# Fitting a nanobody to the helical face of RF_1332

The site on UPF0235 protein RF_1332 posed a mixed chemical problem. A helix offered tyrosine, leucine and isoleucine side chains, but acidic, basic and polar groups lay around them. A binder had to cover the oily surface without cutting those neighbours off from water and leaving them unpaired. All structures and binding effects described here were computed rather than measured.

Target sequence: MNKFYNYNSSSHQVLLNLKVKPNSKQNLISDFVIINNIPYLKLSIKATPEQGKANEEIINYLAKEWKLSRKDIEIIKGHTNSLKTILIKNIDEDYLNLIINSYIK

Starting nanobody (VHH) sequence: ELQLVESGGGLVQAGGSLTVSCAASGRTFSIFAMAWSRQAPGKERELVAGILLDGRTFYADTVKGRFTISRDNAKNTLYLQMNSLKPEDTAMYYCAAYAENKSSRLGVKRYWGQGTQVTVSG

Predicted starting complex, target first:
């Protein structure tokens, strides 16, 4: 089991925690940070936080970056909070592991 | 189907170097990532190194600083340069590729090669 995410092999789904900084100069995934013993993947997003614009841009950016379908990514916690949890559906575990490990320093 | 063929394995003395390669051929799909995994006798397969389309790389802690993954996109060929080899690096080394799946259900399909044996003596 990887400590940076919670993958369910029977459903091919993962829960991943994000720490989001809106109003940034560029969309960028950097690395993990540990907050209260929980790992969060840091993500800068250009969009403002208002009216769900940042949330929509998060989903669009991750889908493009990780070659996933937008419909398979959902924010399930923290819709109005910088600390968010996403659900990614229909993802191969080995592919996910490769993606996530590329951000671990 | 995308096919992966590894080569370059062999017998090498501890402390030595070896490069293994993996040629991708067949019907062309967009390849999003490639990786090397290895399996020693009696052990589970482990991910050794990976490289994503944007050039980012990953290395298992056991090989960091000794192994270098690289990719020639023009030839769809993946390389693993292995330096400072140790007996515990002895394994069958498998190439993997993660490519776009036109069915789109999973979005990505994983392809494996047949493997190339690396044996480190001494």
């Amino acid at each position: 089991m990887n400590k940076f995410y919670n993958y369910n092999s029977s459903s091919h789904q993962v829960l991943l925690n994000l720490k989001v900084k809106p109003n940034s100069k560029q969309n960028l995934i950097s690395d993990f940070v540990i907050i209260n013993n929980i790992p969060y993947l840091k993500l800068s997003i250009k969009a403002t936080p208002e009216q769900g614009k940042a949330n929509e841009e998060i989903i669009n950016y991750l889908a493009k970056e990780w070659k996933l379908s937008r419909k398979d990514i959902e924010i399930i916690k923290g819709h109005t909070n910088s600390l968010k949890t996403i659900l990614i559906k229909n993802i191969d575990e080995d592919y996910l592991n490769l993606i996530i490990n590329s951000y671990i320093k | 189907e995308l096919q992966l063929v590894e080569s370059g394995g062999g017998l090498v003395q501890a402390g030595g170097s070896l490069t293994v390669s993996c040629a991708a051929s067949g019907r062309t799909f967009s390849i999003f990532a490639m990786a090397w995994s290895r399996q020693a006798p009696g052990k589970e397969r482990e991910l050794v190194a990976g490289i994503l389309l944007d050039g980012r790389t990953f290395y298992a802690d056991t090989v960091k600083g000794r192994f270098t993954i690289s990719r020639d996109n023009a030839k769809n060929t993946l390389y693993l340069q292995m330096n400072s080899l140790k007996p515990e690096d002895t394994a069958m080394y498998y190439c993997a590729a993660y490519a776009e799946n036109k069915s789109s259900r999973l979005g990505v399909k994983r392809y494996w090669g047949q493997g190339t044996q690396v044996t480190v003596s001494g």

Numbering runs sequentially along each chain, not by an antibody scheme, and residues belong to the binder unless labelled as the target's.

In the starting design, which served as the first lead, Y98 of CDR3 lay against target D94, Y95 and L98, while R110 formed a salt bridge with target D94. F32 of CDR1 met target K67 and Y95, and CDR2 covered the helix farther along, out to target Y103.

## The helical face

The first mutant combined L to I at position 52, Y to I at position 98 and R to Y at position 110. Predicted binding was sharply reduced. L52 had touched target I99, Y98 had covered the helix and R110 had paired with target D94, but the mutant could not be placed reliably. Losing a ring or a charge may have mattered, though no substitution could be singled out.

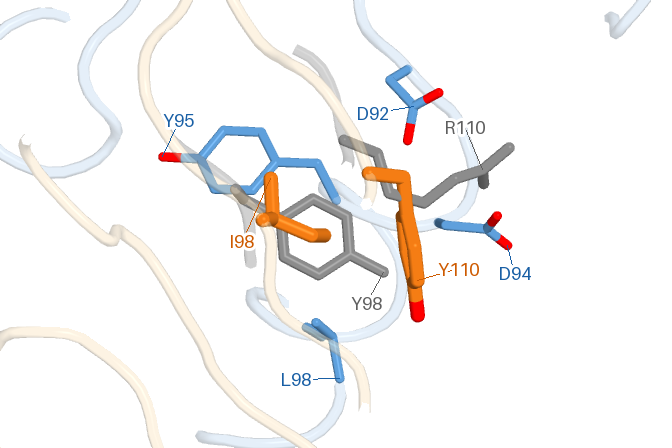
Y to I at position 98 and R to Y at position 110, with old side chains gray, new ones orange, and target D92, D94, Y95 and L98 blue. Throughout, dashed lines are the polar contacts of just the one model drawn; the description keeps to bonds found in a majority of the models.

Changing F to D at position 32 and R to T at position 56 left predicted binding about unchanged. D32 kept target K67 but lost Y95, while the short T56 touched target S102 without arginine's hydrogen bonds to target S102 and Y103. The pose shifted, bringing F58 onto target L98 and giving V108 a backbone hydrogen bond with target K67. These gains may have offset the losses, and the starting design remained the current lead.

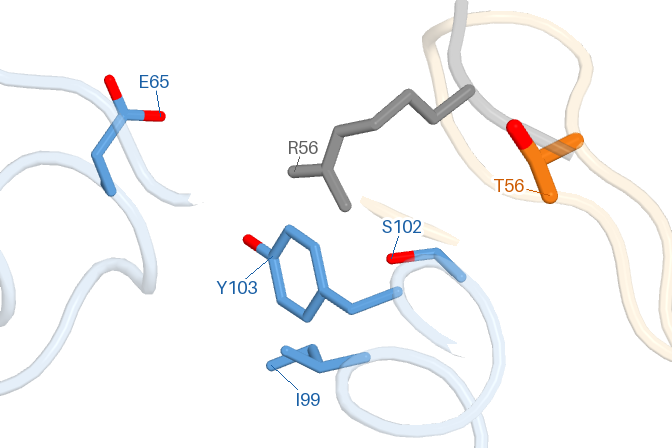
R to T at position 56, beside target E65, I99, S102 and Y103.

A mutant with G to Y at position 50, L to I at position 53 and R to G at position 105 ranked far lower. The original residues had only grazed target L98, K67 and N90, respectively, yet no dependable pose emerged. Possibly a tyrosine ring could not fit where glycine had sat between CDR2 and the helix.

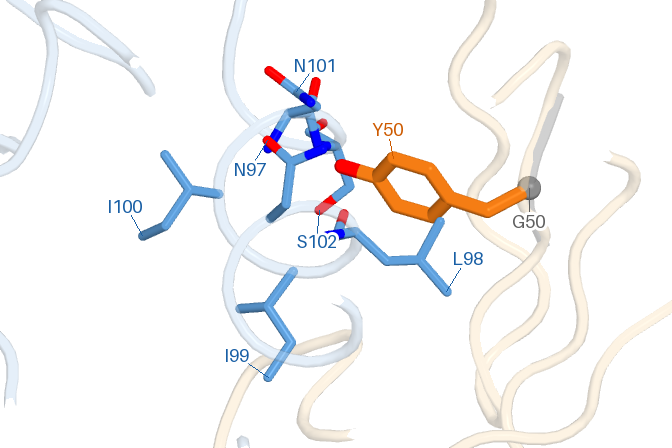
G to Y at position 50, with the mutant laid onto the earlier design's pose beside target N97 through S102.

## CDR3 and the polar rim

On its own, G to S at position 107 improved predicted binding. Glycine had made no consistent contact, whereas serine brushed target K67, L68, S69, D72 and N90, and R110 gained a salt bridge with target D92. Serine is less flexible than glycine, so it may have helped by steadying CDR3. This mutant became the current lead.

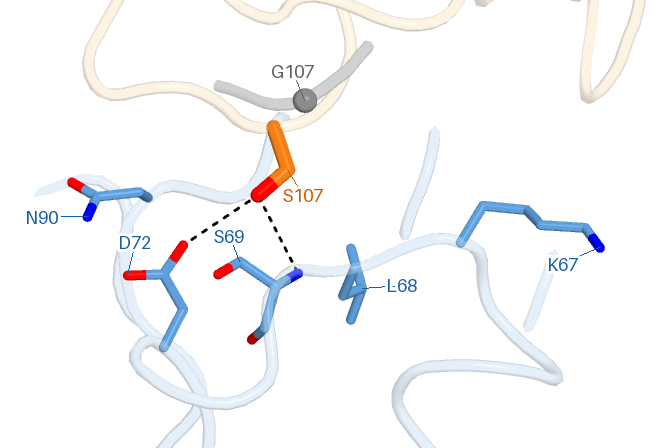
G to S at position 107, among target K67, L68, S69, D72 and N90.

Together, F to Y at position 32, V to W at position 108 and R to Q at position 110 were expected to reduce affinity greatly. F32 and V108 had both rested on target Y95, and R110 had paired with target D92 and D94. The mutant had no well-defined pose. Tryptophan might have crowded a space sized for valine, but the other substitutions could also have been responsible.

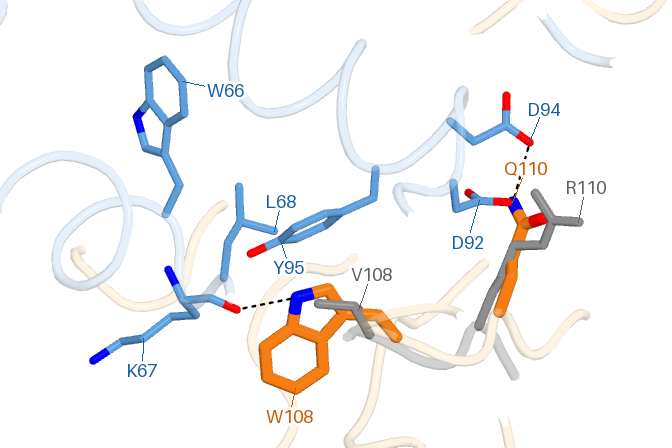
V to W at position 108 and R to Q at position 110, near target K67, D92, D94 and Y95.

With A to I at position 33 and Y to L at position 98, predicted affinity decreased steeply. A33 of CDR1 and Y98 had both pressed against target Y95, and their replacements gave no trustworthy complex. A small side chain and a flat ring may have accommodated that tyrosine better than two branched chains.

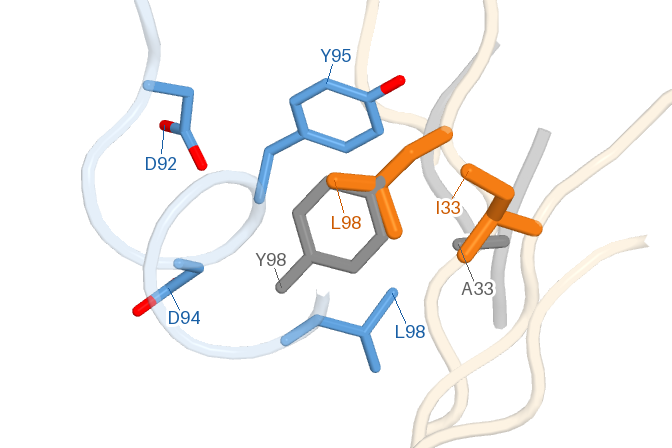
Y to L at position 98 and A to I at position 33, beside target D92, D94, Y95 and L98.

The pairing of R to H at position 105 with R to E at position 110 was predicted to be roughly harmless, and was not carried forward. H105 stayed against target N90. E110 touched target D94 but replaced the salt bridges with a negative charge near target D92 and D94, and L106 lost target I91. Like charges should repel, so the contacts did not explain this tolerance.

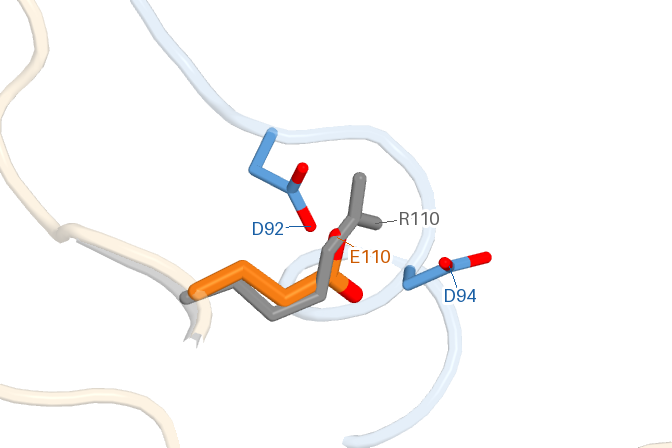
R to E at position 110, next to target D92 and D94.

Substituting R to G at position 105 and S to E at position 107 reduced predicted binding. E107 settled against target S69, but G105 gave up arginine's contact with target N90, and L106 came away from target H12, N90 and I91. Added flexibility on one side and a larger, charged residue on the other may have displaced the leucine between them.

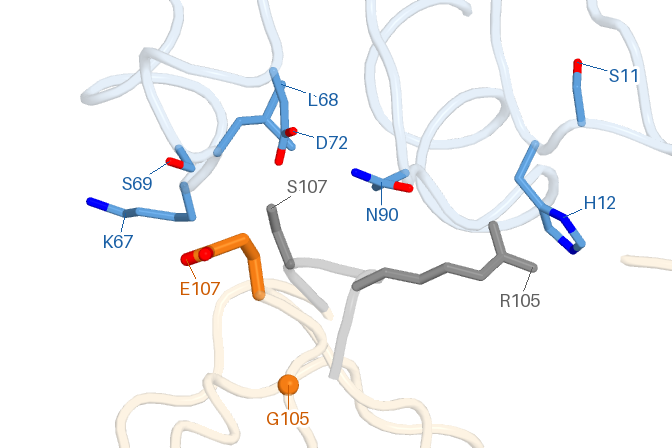
S to E at position 107 and R to G at position 105, near target H12, S69, D72 and N90.

## Side chains over the helix and adjoining loop

Y to F at position 98 and L to F at position 106 were together expected to enhance affinity. F98 kept target D94, Y95 and L98, suggesting that the tyrosine hydroxyl was dispensable. F106 kept target H12, N90 and I91, perhaps covering them more fully with its ring. V108 also gained contact with target K67, and R110 lay against target D92. Neither substitution could take sole credit, and both entered the current lead.

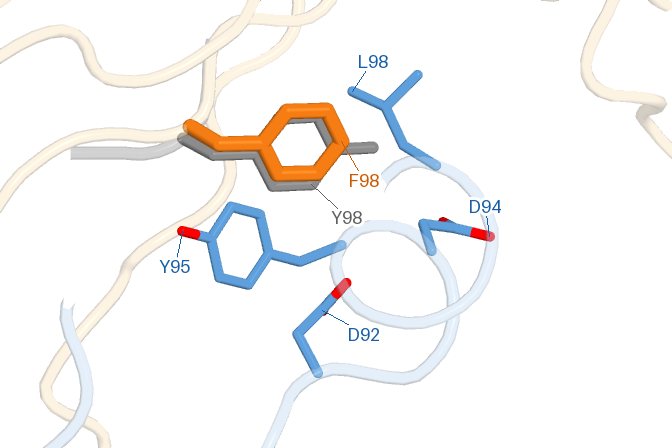
Y to F at position 98, beside target D92, D94, Y95 and L98.

The next mutant carried R to H at position 56 and F to I at position 106, and it ranked far lower. H56 retained target S102 but lost arginine's hydrogen bonds, its contact with target Y103 and its salt bridge with target E65. I106 no longer reached target I91. Since threonine had been tolerated at position 56 in another combination, the lost ring at 106 plausibly contributed.

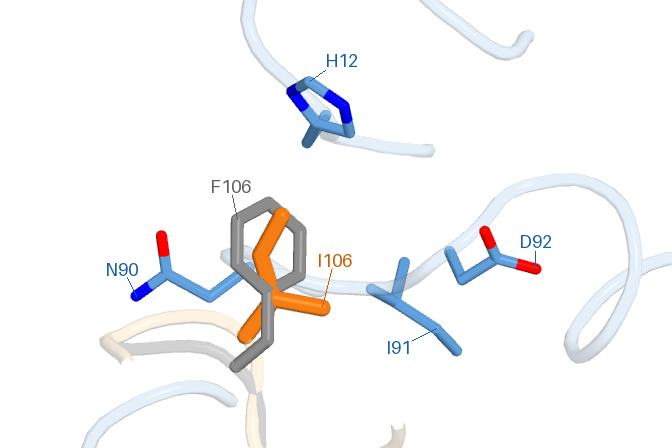
F to I at position 106, near target H12, N90, I91 and D92.

Introducing F to L at both position 58 and position 98 was predicted to be very harmful. F58 of CDR2 had lain on target N101, and F98 on target D94, Y95 and L98. With leucines, the binder found no reliable placement. Leucine is still hydrophobic, so ring shape or size probably mattered at one or both positions.

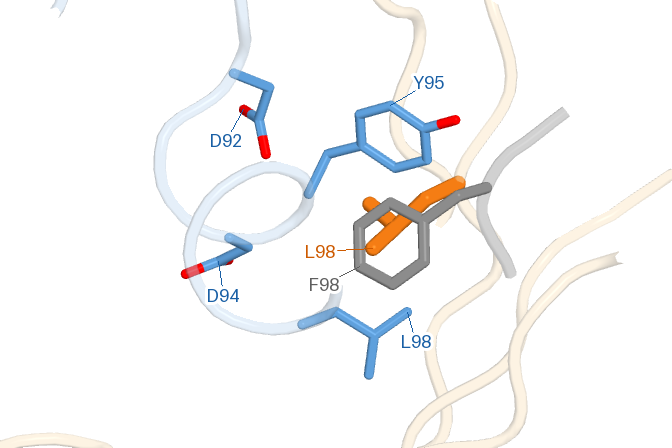
F to L at position 98, with target D92, D94, Y95 and L98.

A single substitution, R to T at position 105, left predicted binding essentially unchanged. Threonine still touched target N90, though without arginine's hydrogen bond. Meanwhile, L52 gained target L98, and S107 formed a hydrogen bond to the backbone of target S69. The exchange appeared even, and the current lead kept its arginine.

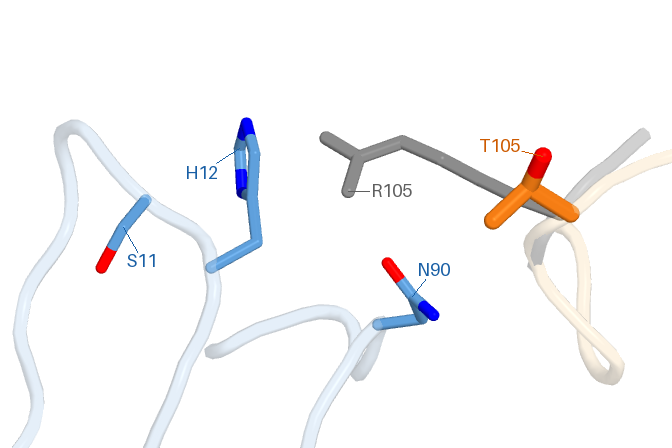
R to T at position 105, near target S11, H12 and N90.

Another single substitution, R to T at position 110, greatly decreased predicted affinity. Arginine had lain against target D92 and D94 and formed salt bridges with them, whereas threonine left the pose unresolved. Charge alone was an incomplete explanation, because glutamate had been tolerated here. The short, branched threonine may also have lacked the necessary reach.

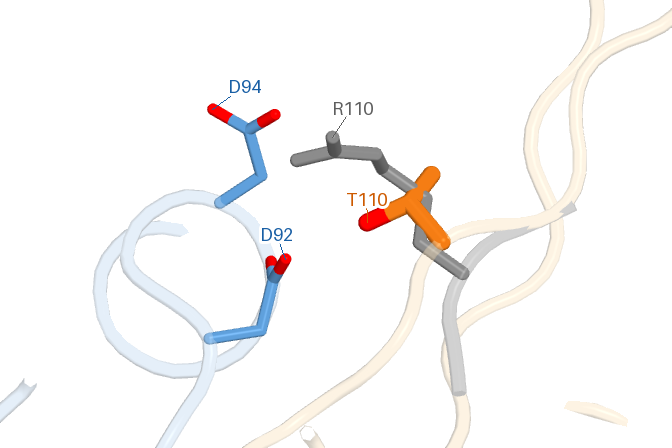
R to T at position 110, with the mutant laid onto the earlier design's pose beside target D92 and D94.

When F to W at position 58 accompanied F to L at position 98, predicted binding was strongly reduced. No credible pose preserved the old contacts with target N101 or with target D94, Y95 and L98. Position 58 remained aromatic this time, which pointed toward the ring at 98, although tryptophan's bulk could have caused its own difficulty.

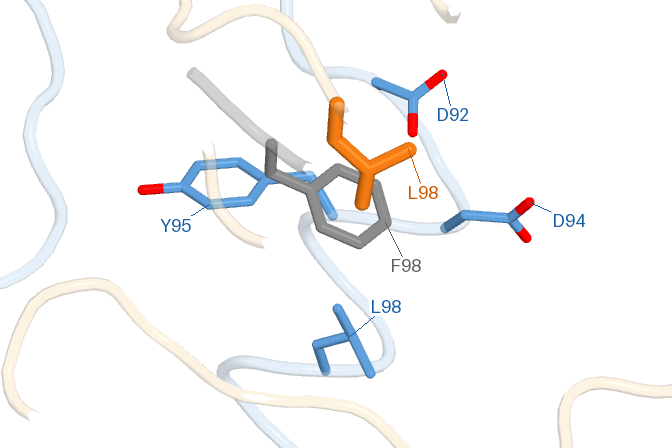
F to L at position 98, shown against target D92, D94, Y95 and L98.

## CDR1 and CDR2 alongside CDR3

Taken alone, F to D at position 32 reduced predicted binding. Both side chains touched target K67, and the mutant even added contacts from L52 to target L98 and from F106 to target D92. The contacts therefore did not account for the decline, though removing water from aspartate may have been costly.

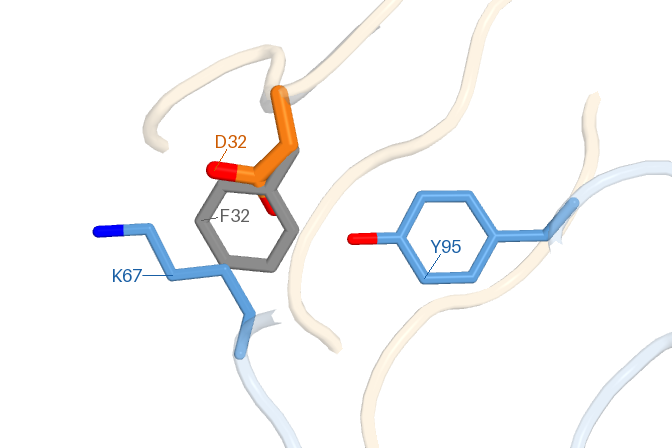
F to D at position 32, beside target K67 and Y95.

With L to V at position 52, F to Y at position 58 and R to T at position 105, predicted affinity increased. L52 had only skimmed target S102, whereas V52 sat against the hydrophobic target L98. Y58 stayed on target N101, where its hydroxyl may have suited the polar surroundings. T105 touched target N90, and S107 again hydrogen-bonded to the backbone of target S69. Because T105 alone had been neutral, the CDR2 substitutions probably contributed. All three joined the current lead.

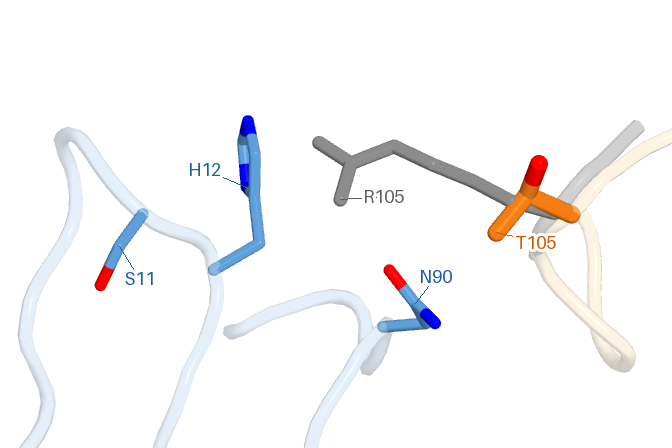
R to T at position 105, shown with target S11, H12 and N90.

A mutant combining R to I at position 56, F to Y at position 106 and R to K at position 110 ranked much lower. I56 touched target S102 but lost the hydrogen bonds and target Y103. Y106 kept target N90 while losing H12 and I91. K110 preserved the salt bridges with target D92 and D94, so those charge pairs were apparently insufficient to sustain predicted binding.

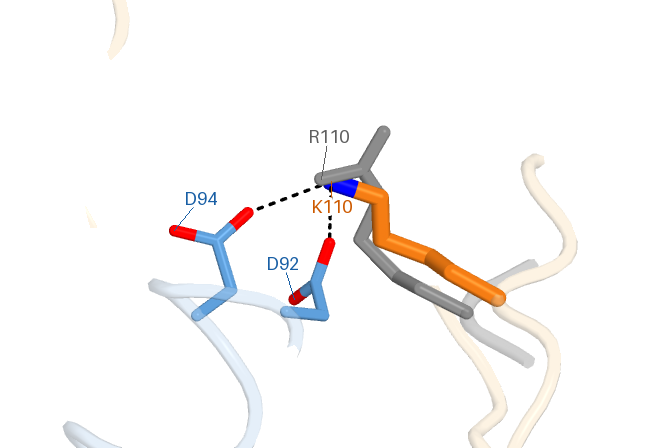
R to K at position 110, next to target D92 and D94.

## The interface as a whole

The best design carried V52, Y58, F98, T105, F106 and S107. It ranked far higher than the start, with a confidently predicted interface.

Final sequence: ELQLVESGGGLVQAGGSLTVSCAASGRTFSIFAMAWSRQAPGKERELVAGIVLDGRTYYADTVKGRFTISRDNAKNTLYLQMNSLKPEDTAMYYCAAFAENKSSTFSVKRYWGQGTQVTVSG

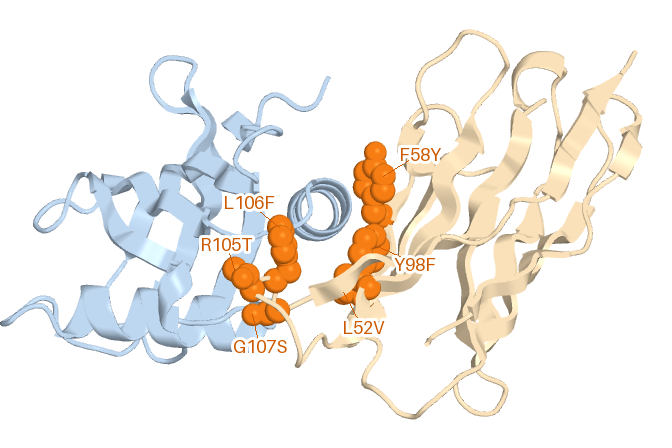
The whole final complex, with the target pale blue, the binder pale orange and side chains that differ from the start as orange spheres.

The predictions favored an aromatic ring at position 98 over target D94, Y95 and L98, and phenylalanine at 106 against target H12, N90 and I91. They supported a long side chain at 110, with arginine pairing with target D92 and D94, although glutamate's tolerance left the role of charge uncertain. Around these, they favored serine at 107 beside target S69 and phenylalanine at 32 against target K67. In CDR2, the preferred combination placed valine at 52 on target L98, tyrosine at 58 on target N101, and arginine at 56 within hydrogen-bonding reach of target S102 and Y103. Position 105 accepted arginine, histidine or threonine against target N90.

The clearest choices to avoid were threonine at 110 and aspartate at 32, each predicted to be harmful alone. Combined substitutions argued less directly against leucine or isoleucine at 98, isoleucine or tyrosine at 106, glycine at 105, glutamate at 107, and added bulk at 33, 50 or 108.